The target was a bacterial DUF5618 domain-containing protein.

Target sequence: MKELVRYLDNAKELLRKSPIEGNHYTDEKYVKSACGVAYLGVLKAIEEHLLKKGLTKKELPKKVEEYRNALQKYVSVHNGKLLKEFDDLYDELHIAGYYRGLLHRVDIVKGALKSAEEFIEELK

Starting minibinder sequence: MTIPEREHEALKRALRNRRILGQDGSGRAIALKKQMTKYLEQLGSGDTSEAELLAIERFIAEVEQ

Here is the predicted structure of the unmutated complex.
């Protein structure tokens, strides 16, 4: 089983642990963790793509700005569409979901995970 | 677009604009970022009335100008 699929599967498993009342997750820690794990999957997908492009493990990005710059430099096949998608994923999963714990609605959280899945698929 | 779909799009726009405002050091940008953060909390919780959502969308549009 591919490691990338594991990240998203783990995020979905974490979400299932939170109770739902109406259309909202009620246990913030599982939602935060799920978003964080999904974001790590996004970063891993970028790393795997860069390795395919010939970067060594020592050349891989370590900070968010380096991931963004690498996408721009090595992966800008579609004129910045991928950069916009990465910025949206960073904002939604890393900042809103994980860091600030702002995402409570089931459809928003599941939609964000779907977007991460689509981004990962696009990099394959 | 449905109200939930508009809420989600507004959330993404607010996140983007909050990030851009965070790169500015001015007092105006700090104040706008603070208000944007309040709107993000509201959008993330959901169940925003149409009137509330319209006000948030207008604020975001003003910031984007």

Every structure and binding outcome here was predicted by computation, and none was measured in an experiment.

The first mutant swapped L to R at position 15, in the binder's first helix, where the leucine lay against the target's D91, E92 and A96. It was predicted to bind far less tightly than the starting design, our reference. No reliable binding arrangement emerged. Despite the nearby acids, this spot probably needed a compact, nonpolar side chain.

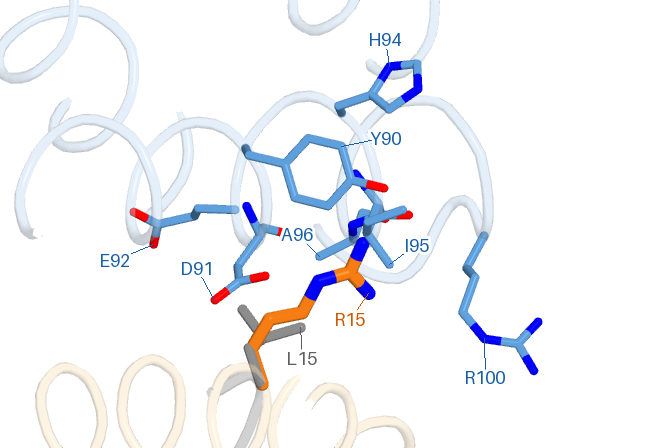
L to R at position 15, overlaid on the reference pose, with the old side chain gray, the new one orange, and target residues including D91, E92 and A96 blue. The close-ups each come from a single predicted structure, whose polar contacts are dashed; the discussion ignores those that don't recur across predictions.

Next came R to E at position 18, on the same helix, where the arginine sat near another positive charge, the target's R100. The binder's modelled hold on the target was stronger. The glutamate formed a salt bridge with R100, which likely turned repulsion into attraction. Elsewhere, binder H8, L11 and K12 picked up target G111, L103 and D88, respectively, while binder R19 left target Y90. This mutant became the reference.

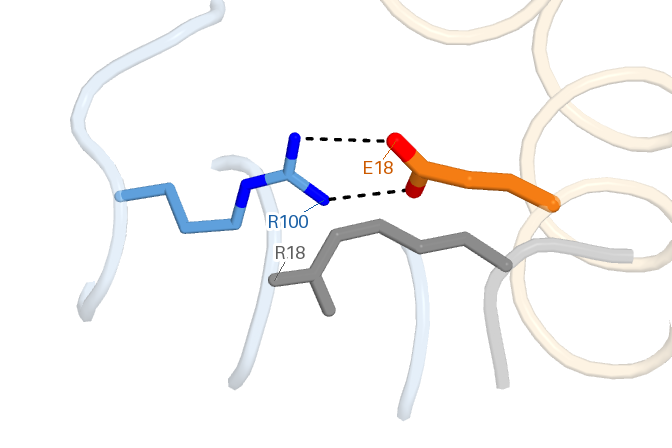
R to E at position 18, with target R100.

The swap of L to I at position 11 altered a first-helix residue that rested on target L103. By prediction, it impaired binding severely, leaving no dependable pose. Isoleucine is just as greasy as leucine but branches closer to the backbone, so shape seemed to matter here.

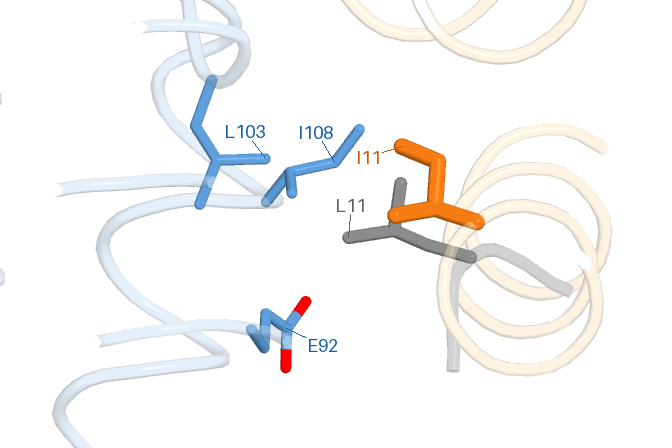
L to I at position 11, with target E92, L103 and I108.

Then came L to Y at position 15, replacing the leucine against target D91, E92 and A96. The bottom line was much poorer predicted binding. The binder could not be placed with confidence, perhaps because the ring was too bulky for the leucine's space.

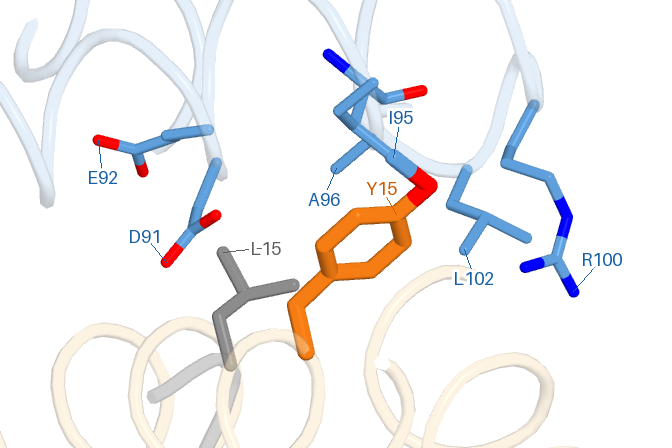
L to Y at position 15, with target residues including D91, E92 and A96.

In a binder loop, D to R at position 47 replaced an aspartate that only grazed target H24. The computed consequence for complex formation was a loss. The arginine made fuller contact with H24, but that apparently did not repay putting a positive charge near a target surface that included R105.

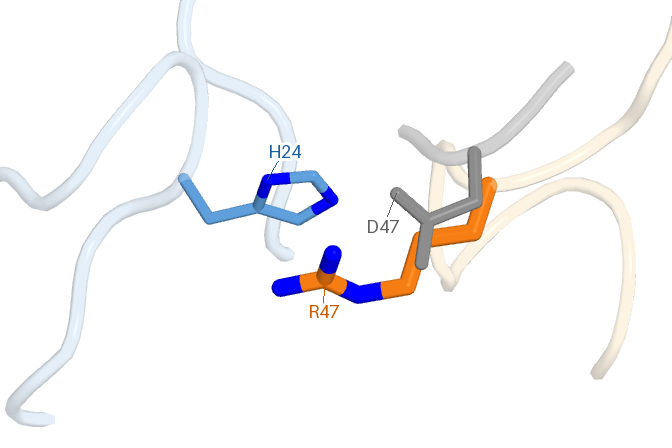
D to R at position 47, with target H24.

Back on the first helix, K to S at position 12 changed a lysine lying along target D88 and E92. With serine swapped in, the design ended up a far weaker binder in the prediction. It found no convincing pose, plausibly because serine offered those acids neither reach nor positive charge.

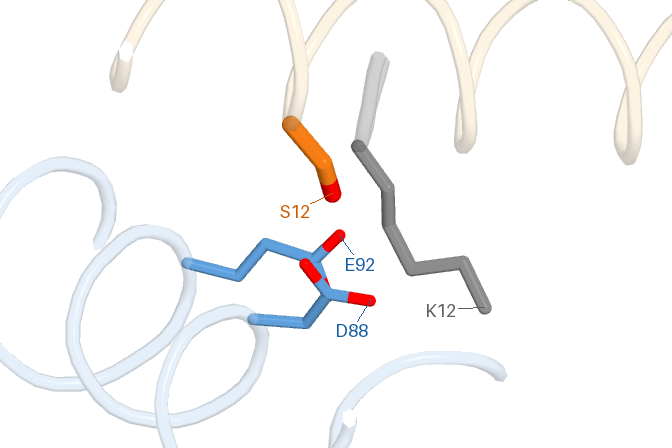
K to S at position 12, with target D88 and E92.

Another mutant took K to H at position 12, again replacing the lysine on target D88 and E92. It was expected to bind much less tightly than the reference, and its placement was uncertain. Histidine, shorter and mostly neutral, was probably a poor partner for the acids.

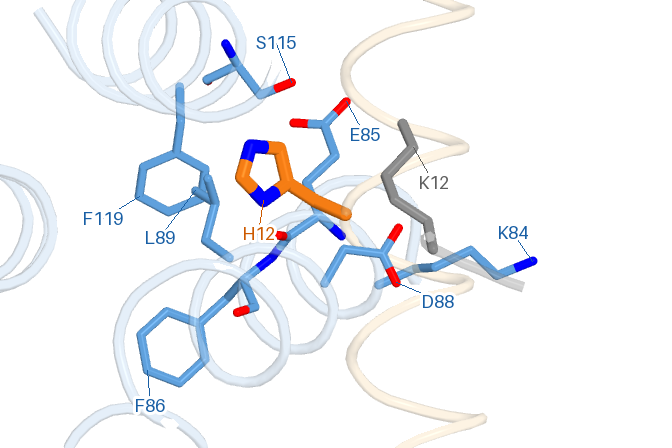
K to H at position 12, overlaid on the reference pose, with target residues including E85, D88 and L89.

With K to Y at position 12, a large aromatic residue replaced that same lysine beside target D88 and E92. The predicted hold was far weaker, with no well-defined complex. Taken together, these swaps suggested that the site wanted a long, flexible, positive side chain, and that size alone would not do.

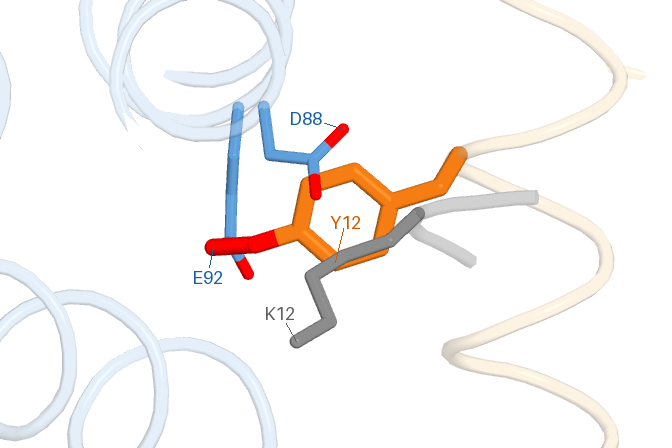
K to Y at position 12, with target D88 and E92.

On the second helix, G to L at position 44 replaced a glycine whose backbone hydrogen-bonded to the backbone of target H104 and R105. This made little difference to predicted binding. The leucine leaned on target L102, and the backbone of binder L43 bonded to target R105. Binder K12 gained a salt bridge to target D88, and binder L11 shifted from target L103 to I108. Gains and losses may have cancelled, and the reference kept its glycine.

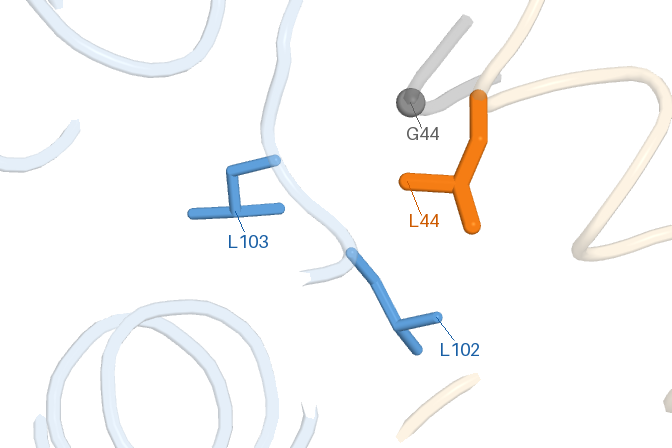
G to L at position 44, with target L102 and L103.

The swap of H to K at position 8 concerned a first-helix histidine that hydrogen-bonded to target E92 and nestled against both E92 and G111. The upshot was far poorer computed binding. No trustworthy pose remained, suggesting that a positive charge could not substitute for the ring's fit and hydrogen-bond geometry.

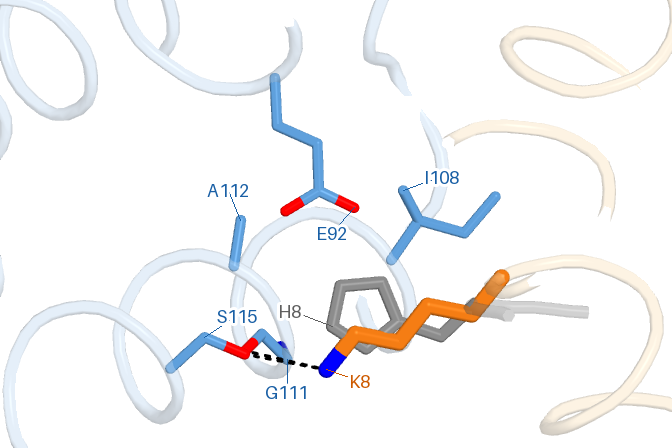
H to K at position 8, with target residues including E92, I108 and G111.

Next door, E to K at position 7 reversed a charge that formed a salt bridge with target R105 but also sat near target D107. For complex formation, the prediction was a gain. The lysine's own surroundings did not readily explain this, since it now faced a like charge in R105. Relief from repulsion by D107 may have helped, as may new contacts elsewhere: binder L11 met target I108, binder R16 paired with target D88, and binder S45 hydrogen-bonded to the backbone of target L102. This mutant, carrying K7 and E18, became the reference.

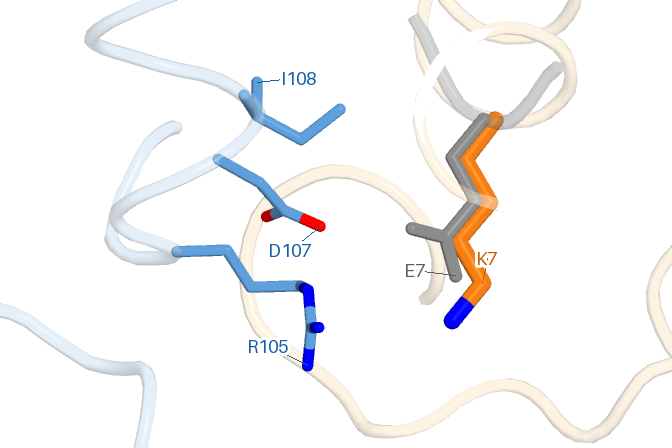
E to K at position 7, with target R105, D107 and I108.

Then E to W at position 18 replaced the glutamate paired with target R100. With tryptophan, the design came out a much weaker predicted binder, without a settled pose. Like the original arginine, tryptophan offered R100 no negative charge, and its bulk may have added to the cost.

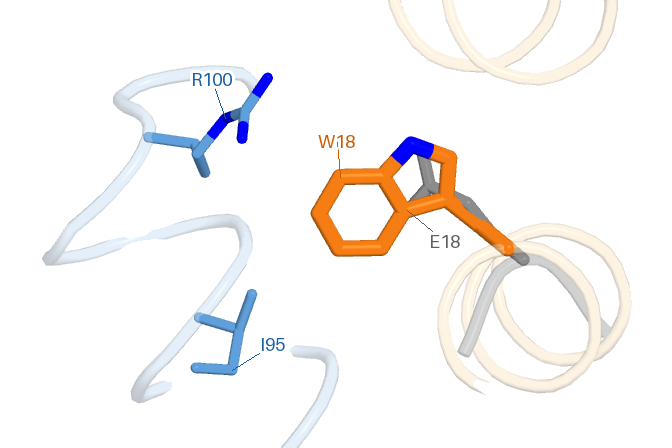
E to W at position 18, with target I95 and R100.

One residue along, R to G at position 19 replaced the arginine that formed a salt bridge with target D91. This mutant was computed to bind far less tightly, and no clear arrangement emerged. Glycine could not make the bridge, and its flexibility may also have loosened the helix.

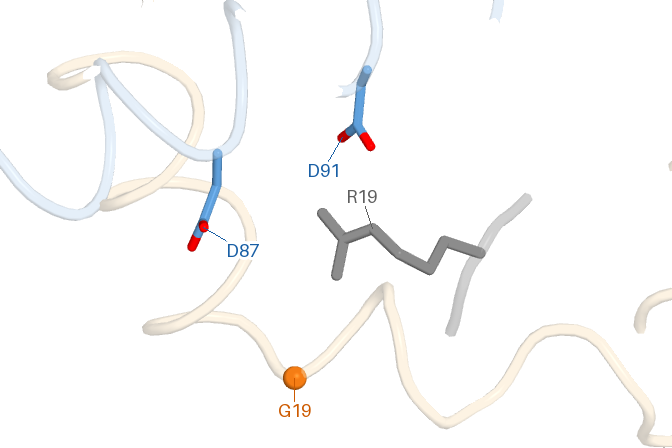
R to G at position 19, overlaid on the reference pose, with target D87 and D91.

The swap of L to F at position 15 returned to the leucine on target D91, E92 and A96. The modelled grip was much weaker, and the pose unreliable. Phenylalanine lacks tyrosine's hydroxyl, so polarity alone could not explain the losses here. Arginine and both rings were probably too large.

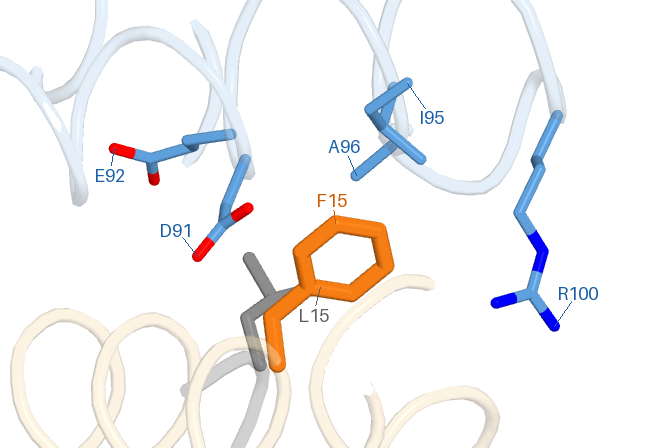
L to F at position 15, with target residues including D91, E92 and A96.

In the loop, D to K at position 47 replaced an aspartate that by now formed a salt bridge with target R105. The swap was predicted to impair binding greatly. The lysine merely brushed R105, binder S45 lost its hydrogen bonds to target L102 and H104, and binder L11 traded target I108 for E92. As with arginine, a positive charge seemed unwelcome here.

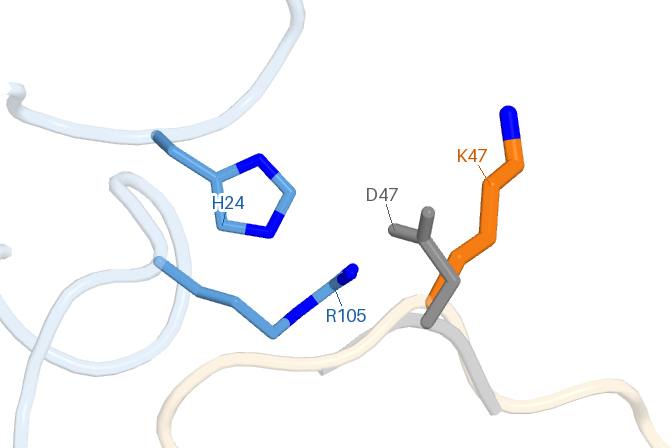
D to K at position 47, with target H24 and R105.

On the second helix, E to I at position 41 changed a glutamate that scarcely reached target L102. The bottom line was improved predicted binding. The isoleucine settled against L102, likely giving that leucine a more suitable, nonpolar partner, although binder L11 lost touch with target L103. This mutant became the reference.

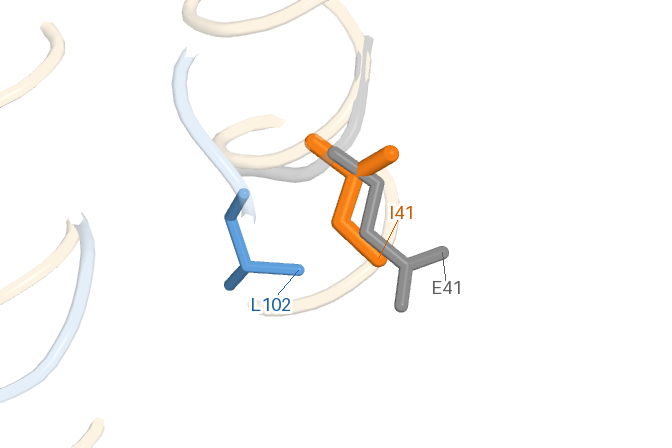
E to I at position 41, with target L102.

Then L to D at position 11 replaced the leucine resting on target I108. With aspartate in place, the design ended up a far weaker binder by computation, with no credible pose. A short, charged side chain presumably suited this greasy patch poorly, and like isoleucine it lacked leucine's reach.

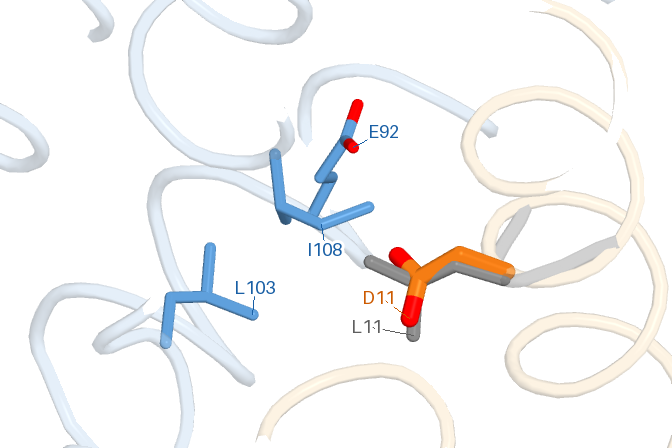
L to D at position 11, overlaid on the reference pose, with target E92, L103 and I108.

The best design overall combined E to K at position 7, R to E at position 18 and E to I at position 41. It ranked far above the start in predicted binding, with a confidently modelled interface.

Its sequence was: MTIPERKHEALKRALRNERILGQDGSGRAIALKKQMTKYLIQLGSGDTSEAELLAIERFIAEVEQ

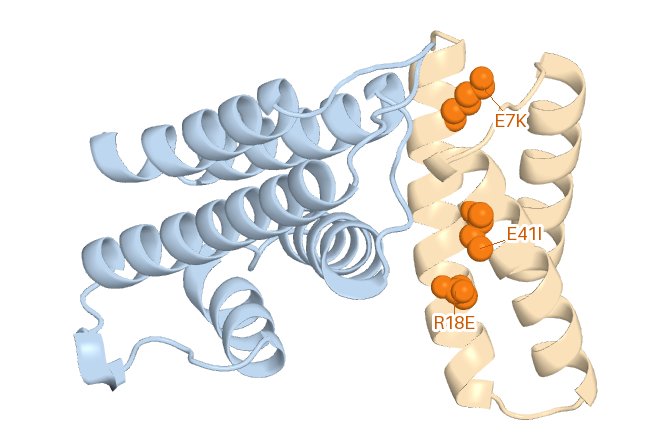
The whole final complex, with the target pale blue, the binder pale orange and the side chains that differ from the start as orange spheres.

So what did this target want from a binder? On the first helix, the predictions favored close fit: histidine at position 8 for target E92, leucine at 11 for target I108, and leucine at 15 against target D91, E92 and A96. Around those they favored complementary charges, with binder K12 along target D88 and E92, binder R19 at target D91, and binder E18 at target R100. Lysine also beat glutamate at position 7, for less certain reasons.

On the second helix and the loop after it, the predictions favored nonpolar isoleucine at position 41 for target L102 and aspartate at 47 for target R105, while position 44 accepted glycine or leucine. They argued against larger residues at 15, isoleucine or aspartate at 11, lysine at 8, arginine or tryptophan at 18, a positive charge at 47, and giving up the long, positive side chains at 12 and 19.